The target was the helix-turn-helix type 11 domain-containing protein from Treponema phagedenis.

Target sequence: MNMNKKEGKVQFWRLLKIDELIRGKKYPTAKSLAKEFEVSTRTIERDIEFLRDMYNAPISYDYSKRGYKYTSDSFF

Starting minibinder sequence: MPRRRISEEERERRRREAVKTFKEASDGVFDRVERLLDELLGDDEESQRIRREVMMALFEVLMRAYREMMRAVEAQ

Folding the sequences together gives this model.
């Protein structure tokens, strides 16, 4: 049994889609993303932390739009 | 210098084809890399570190490539 299943490609595409939605000003939420990808909201929150920590993505929560946004487009 | 105009339908088709091709290529790379890592590495701490480093480098390269591809597609 390979315990290192193909999580990498699945996580990669999820991160890429999250980035695309935020960059496109769709203001996704952890709940909406969890529903779209059929994962827990905690998994989405970990993905957001991953983008922030590993790629210095300037993700903030917009309380007026009720969703994630970038505060700058100056990162990787 | 000639002006080139493509229809909105053709631009959308080109975008879809680019994304599809990229996804097929990236999925294939992840499958090959993960298969090789499974064959060469165990579950010890050093092996897990190496696996993490390889996957992070792959994520970074592919995310940057995707961004550049999408910029080129949107500029058509």
């Amino acid at each position: 049994m390979n315990m290192n299943k193909k999580e990498g490609k699945v996580q990669f595409w999820r991160l890429l889609k999250i980035d695309e939605l935020i960059r496109g000003k769709k203001y996704p939420t952890a709940k909406s993303l969890a529903k779209e990808f059929e994962v827990s909201t905690r998994t989405i929150e970990r993905d957001i932390e991953f983008l922030r920590d590993m790629y210095n993505a300037p993700i903030s929560y917009d309380y007026s739009k009720r969703g994630y946004k970038y505060t700058s487009d100056s990162f990787f | 210098m000639p002006r080139r105009r493509i229809s909105e339908e053709e631009r959308e088709r080109r975008r879809r084809e680019a994304v599809k091709t990229f996804k097929e290529a990236s999925d294939g790379v992840f499958d090959r890399v993960e298969r090789l890592l499974d064959e060469l590495l165990g579950d010890d701490e050093e092996s897990q570190r190496i696996r993490r480093e390889v996957m992070m480098a792959l994520f970074e390269v592919l995310m940057r490539a995707y961004r550049e591809m999408m910029r080129a597609v949107e500029a058509q």

All structures and binding changes described here were predicted by a computational model, and none was measured.

## Trial 1: F30S

F30S, in the binder's first helix, was expected to hurt binding relative to the starting design, which served as the baseline. Phe30 had rested against target Gly8, Lys9 and Phe12, whereas serine reached only Phe12. The binder shifted, bringing its Met55 and Leu58 onto target Phe12 but pulling its Phe22 off target Phe12 and Trp13. A small polar side chain probably could not cover the surface that the ring had buried. Phe30 stayed.

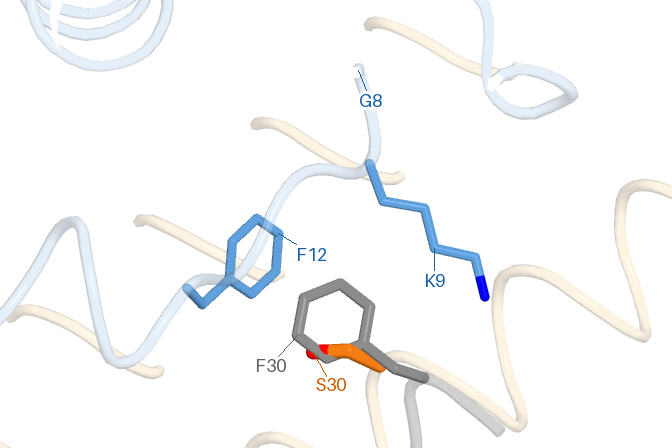
F30S is shown with the old side chain in gray, the new one in orange, and target Gly8, Lys9 and Phe12 in blue. Throughout, dashed lines are the polar contacts of just the one model drawn; the description keeps to bonds found in a majority of the models.

## Trial 2: F59Q

With F59Q, in the second helix, predicted binding was about the same. Phe59 had lain among target Gly8, Gln11, Phe12, Leu15 and Phe50. Glutamine kept the contact with Phe12, hydrogen-bonded to Gln11 and made a backbone hydrogen bond to target Tyr55. Binder Asp38 also gained a salt bridge with target Lys5. These polar interactions may have offset the lost hydrophobic packing. The replacement was not kept.

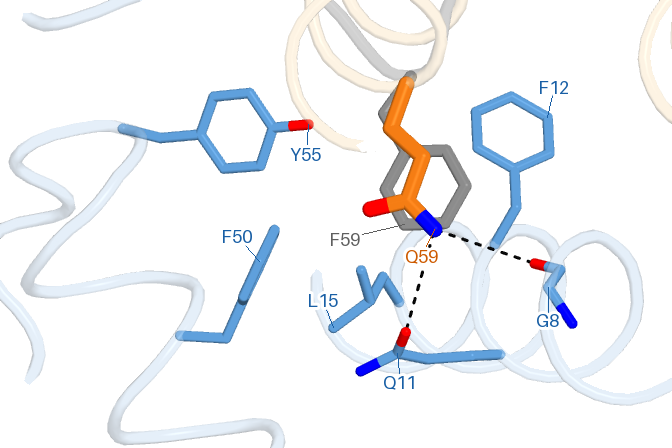
F59Q is shown with target Gly8, Gln11, Phe12, Leu15, Phe50 and Tyr55.

## Trial 3: R16H

Predicted affinity rose with R16H, in the first helix. Arg16 had made no lasting contact with the target, but histidine hydrogen-bonded to target Glu20. As the binder repositioned, its Glu12 formed a salt bridge with target Lys26, its Arg15 met target Arg23, and its Val19 met Glu20. Some packing was lost, including binder Met56 against target Met54. The shorter, less flexible histidine may have helped seat this end of the helix. The R16H design became the baseline.

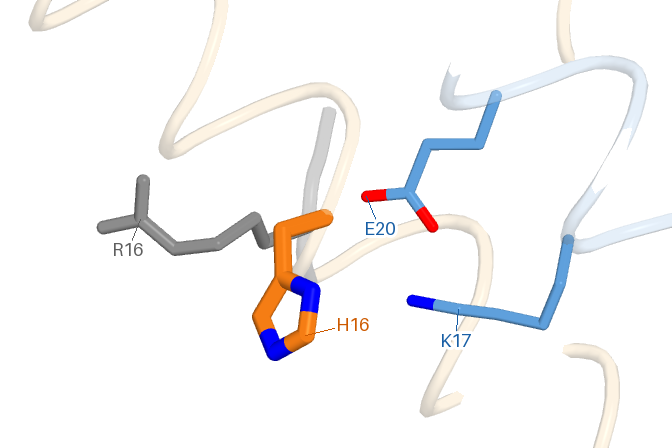
R16H is shown near target Lys17 and Glu20, with the old binder superimposed on the new pose.

## Trial 4: R15H

R15H, at the neighboring position, brought a large predicted loss. Arg15 had lain along target Glu20 and Arg23, while histidine only grazed Arg23. Binder Glu12 also lost its salt bridge with target Lys26, and binder Val19 came away from Glu20. Arginine's reach seemed to support the surrounding contacts, so histidine's benefit at position 16 did not transfer next door. The baseline kept Arg15.

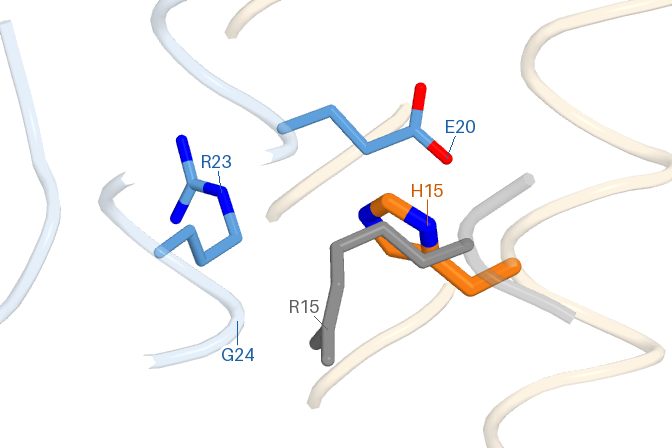
R15H is shown beside target Glu20, Arg23 and Gly24.

## Trial 5: H16N

Predicted binding was weaker with H16N. The hydrogen bond from His16 to target Glu20 disappeared, and asparagine found no stable partner. The binder moved, and its Glu12, Arg15 and Val19 gave up the contacts acquired in trial 3. Asparagine can also donate hydrogen bonds, as can the original arginine, which suggested that histidine's particular length and shape mattered here. His16 was retained.

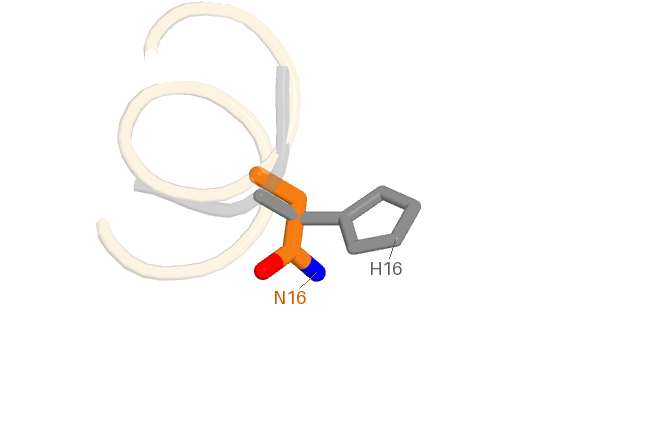
H16N is shown with the old binder overlaid on the new pose and no target residue near enough to draw.

## Trial 6: K23I

K23I, midway along the first helix, was expected to enhance affinity. Lys23 had leaned on target Trp13, and isoleucine touched both Trp13 and target Lys17. Nearby, binder Ser26 traded packing against target Phe12 for a hydrogen bond to Trp13, and binder Val19 reached target Leu16. A branched hydrophobic side chain plausibly suited the indole ring and the aliphatic part of Lys17, while also removing a positive charge near that lysine. K23I joined R16H in the baseline.

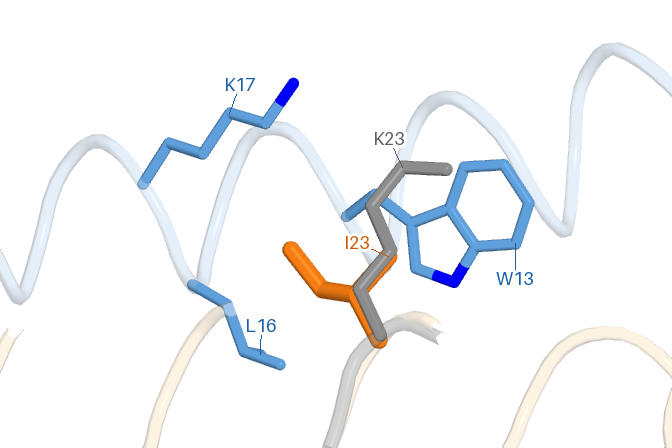
K23I is shown with target Trp13, Leu16 and Lys17.

## Trial 7: D27N

Predicted affinity fell sharply with D27N, one turn farther along. In the baseline, Asp27 had formed a salt bridge with target Lys9 and touched target Trp13. Asparagine stayed against Trp13 and hydrogen-bonded to its backbone, but the salt bridge was gone. The binder also shifted, breaking the bond between its His16 and target Glu20 and dislodging its Arg15. Since the two side chains are close in size, the missing charge was the likely cause. Asp27 stayed.

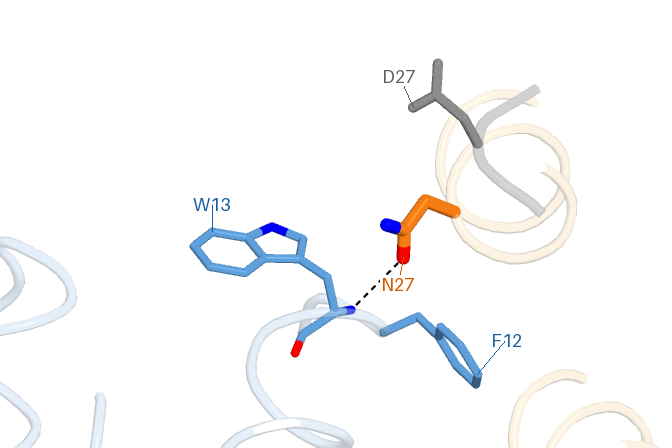
D27N is shown with target Phe12 and Trp13, with the old binder aligned to the new pose.

## Trial 8: D31Q

D31Q, also in the first helix, was expected to reduce affinity greatly. Asp31 had likewise paired with the charge of target Lys9, whereas glutamine made no persistent contact. Again the binder moved, separating its Arg15 from target Glu20 and Arg23 and costing its His16 the hydrogen bond to Glu20. Together with trial 7, this suggested that both aspartates held the helix in register through Lys9. The baseline was unchanged.

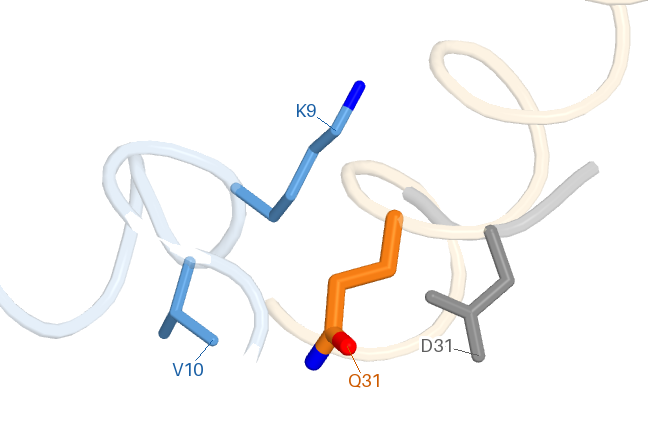
D31Q is shown near target Lys9 and Val10, with the old binder placed over the new pose.

## Trial 9: S26L

S26L, in the first helix, gave a predicted loss. Ser26 had hydrogen-bonded to target Trp13, and leucine instead pressed against target Phe12. Binder Arg15 lost touch with target Glu20, as did binder Val19 with target Leu16. The added hydrophobic contact apparently did not repay the loss of a small, well-placed hydroxyl group. Ser26 was retained.

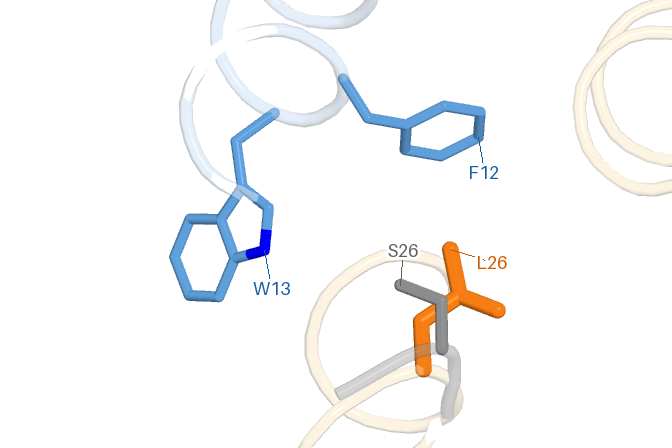
S26L is shown next to target Phe12 and Trp13.

## Trial 10: R67E

In the second helix, R67E was expected to hurt binding. Arg67 had stretched across target Tyr55 and Phe76, but glutamate touched only Phe76. At target Arg23, binder Met70 came into contact while binder Glu74 withdrew. A shorter side chain ending in a carboxylate was probably a poorer match for this aromatic patch, and the replacement was dropped.

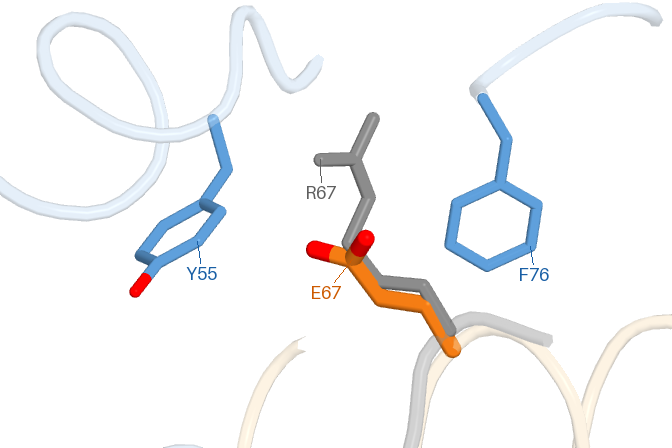
R67E is shown with target Tyr55 and Phe76.

## Trial 11: R67L

R67L, at the same position, produced a predicted gain. Leucine contacted both target Tyr55 and Phe76, as arginine had. Around it, binder Arg64 settled against Tyr55 and binder Met70 against target Arg23, although binder Phe22 left target Phe12 and Leu16. Taken with R67E, this suggested that the site rewarded nonpolar coverage of both rings, which leucine could supply without burying a charge. R67L was carried forward with R16H and K23I.

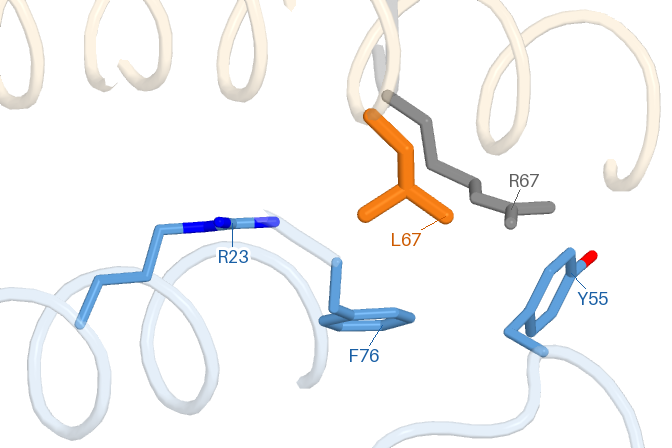
R67L is shown among target Arg23, Tyr55 and Phe76.

## Trial 12: R15H

When R15H was tried on this newer baseline, predicted binding was much weaker. This time histidine preserved arginine's contact with target Arg23. Elsewhere, binder Phe22 regained target Phe12, and binder Arg71 lost its packing against target Phe75. These modest changes did not explain the size of the loss, although the outcome agreed with trial 4. Arg15 stayed.

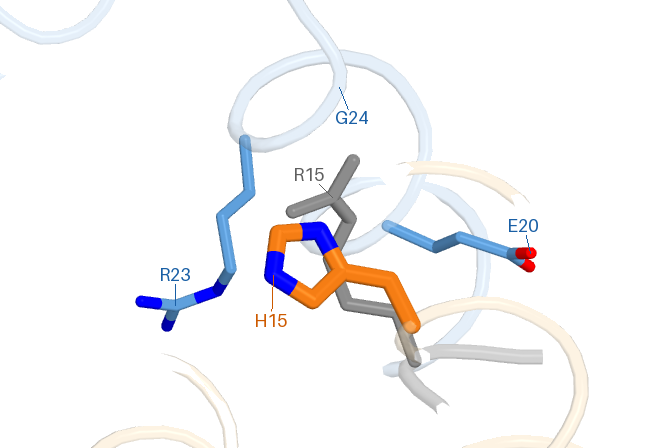
R15H is shown with target Glu20, Arg23 and Gly24.

## Trial 13: E68A

E68A, in the second helix, left predicted affinity essentially unchanged. Neither glutamate nor alanine engaged the target consistently, and no other contacts changed. That fitted a position outside the interface, even though it adjoined binder Leu67. The baseline kept Glu68.

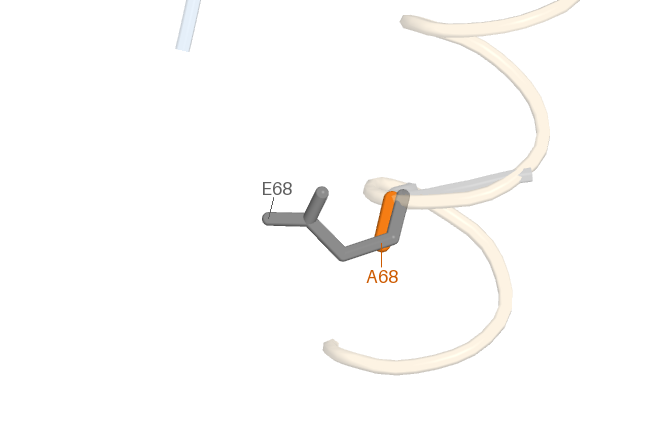
E68A is shown with no target residue close enough to include.

## Trial 14: F59I

F59I was expected to reduce affinity. In this baseline, Phe59 sat against target Phe12, Leu15 and Phe50. Isoleucine kept Phe12 and Phe50 and added target Gly8 and Gln11, but no longer reached Leu15. Farther along the helix, binder Arg71 and Glu74 lost their packing with target Phe75.

Glutamine had also lacked the ring and the Leu15 contact in trial 2, on an earlier baseline, yet was tolerated. Isoleucine's branched shape, or its lack of a compensating side-chain hydrogen bond, may have made the difference. Phe59 was retained.

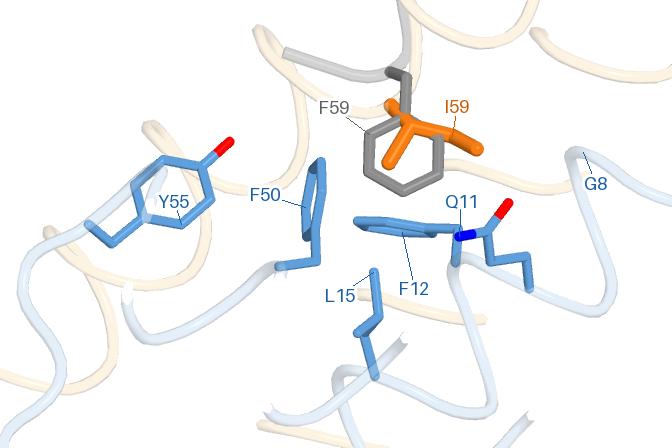
F59I is shown among target Gly8, Gln11, Phe12, Leu15, Phe50 and Tyr55.

## Trial 15: E60M

Predicted affinity fell with E60M, in the second helix. Glu60 had only brushed target Tyr55, whereas methionine lay against both target Met54 and Tyr55. Nothing was lost elsewhere, so the contacts did not account for the result, and extra hydrophobic contact alone was a poor guide here. The replacement was not kept.

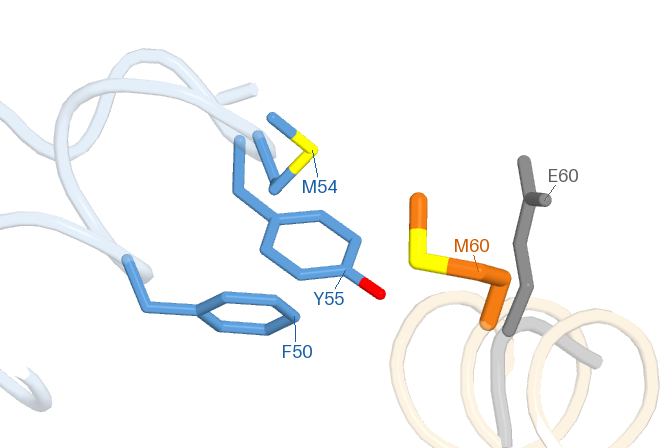
E60M is shown with target Phe50, Met54 and Tyr55.

## Trial 16: E74D

E74D, near the end of the second helix, made little difference to predicted binding. Glu74 had touched target Arg23 and Phe75. The shorter aspartate lost Phe75 but stayed against Arg23 and formed a salt bridge with it. The two changes may have roughly canceled, and Glu74 remained in the baseline.

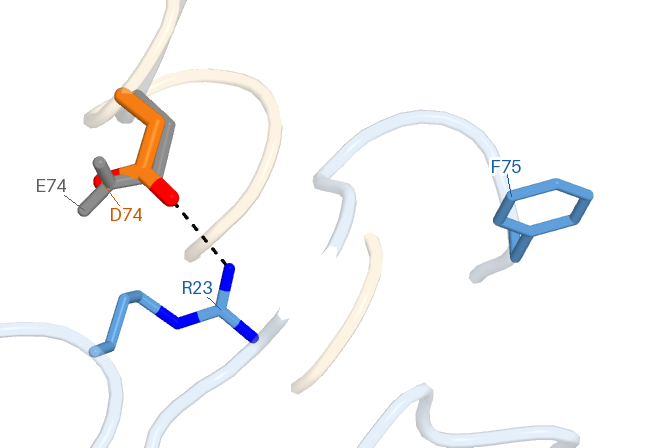
E74D is shown beside target Arg23 and Phe75.

## Trial 17: R71M

R71M, in the second helix, was expected neither to help nor to hurt appreciably. Arg71 had rested on target Phe75 and Phe76 and hydrogen-bonded to the backbone of Phe75. Methionine lost that bond and contacted target Ser74 and Phe76. Binder Arg64, Leu67 and Glu68 made new contacts with the same target loop, perhaps making up the difference. Arg71 stayed.

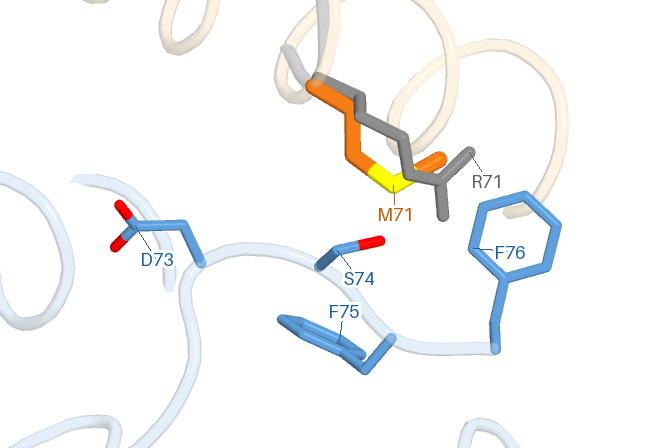
R71M is shown with target Asp73, Ser74, Phe75 and Phe76.

## Final design

The best design combined R16H/K23I/R67L. Its predicted binding was much stronger than that of the starting design, and its interface was modelled with confidence.

Final sequence: MPRRRISEEERERRRHEAVKTFIEASDGVFDRVERLLDELLGDDEESQRIRREVMMALFEVLMRAYLEMMRAVEAQ

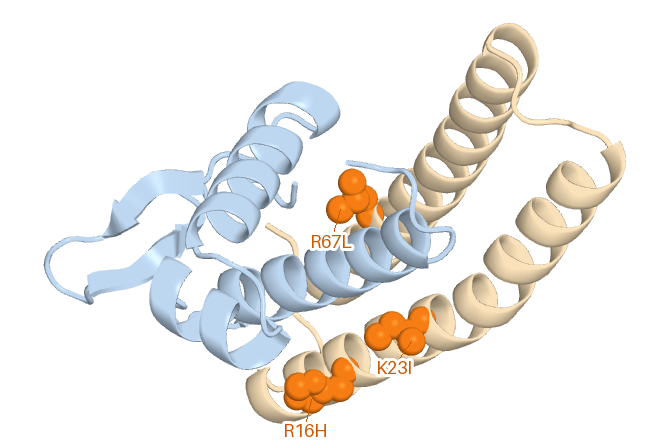
The final complex is shown with the target in pale blue, the binder in pale orange, and side chains that differ from the start as orange spheres.

## What the predictions favored

Along the binder's first helix, the predictions favored a hydrophobic center supported by specific polar contacts. Ile23 lay against target Trp13 and Lys17, the large ring of Phe30 covered target Lys9 and Phe12, and the small Ser26 hydrogen-bonded to Trp13. Negative charges at binder positions 27 and 31 paired with target Lys9. Toward the other end, histidine suited position 16, opposite target Glu20, and the long arginine suited position 15, against target Arg23.

On the second helix, they favored a nonpolar leucine at position 67 against target Tyr55 and Phe76. Phenylalanine at position 59 fitted target Phe12, Leu15 and Phe50, though glutamine was comparable in the starting design. Binder Leu62, Met63 and Tyr66 also lined the interface but were never varied. Positions 68, 71 and 74 each tolerated the one replacement tried.

The changes most worth avoiding, given their large predicted losses, were neutral amides in place of binder Asp27 or Asp31 and histidine in place of binder Arg15. The predictions also disfavored asparagine at binder position 16, leucine at 26, serine at 30, isoleucine at 59, methionine at 60 and glutamate at 67.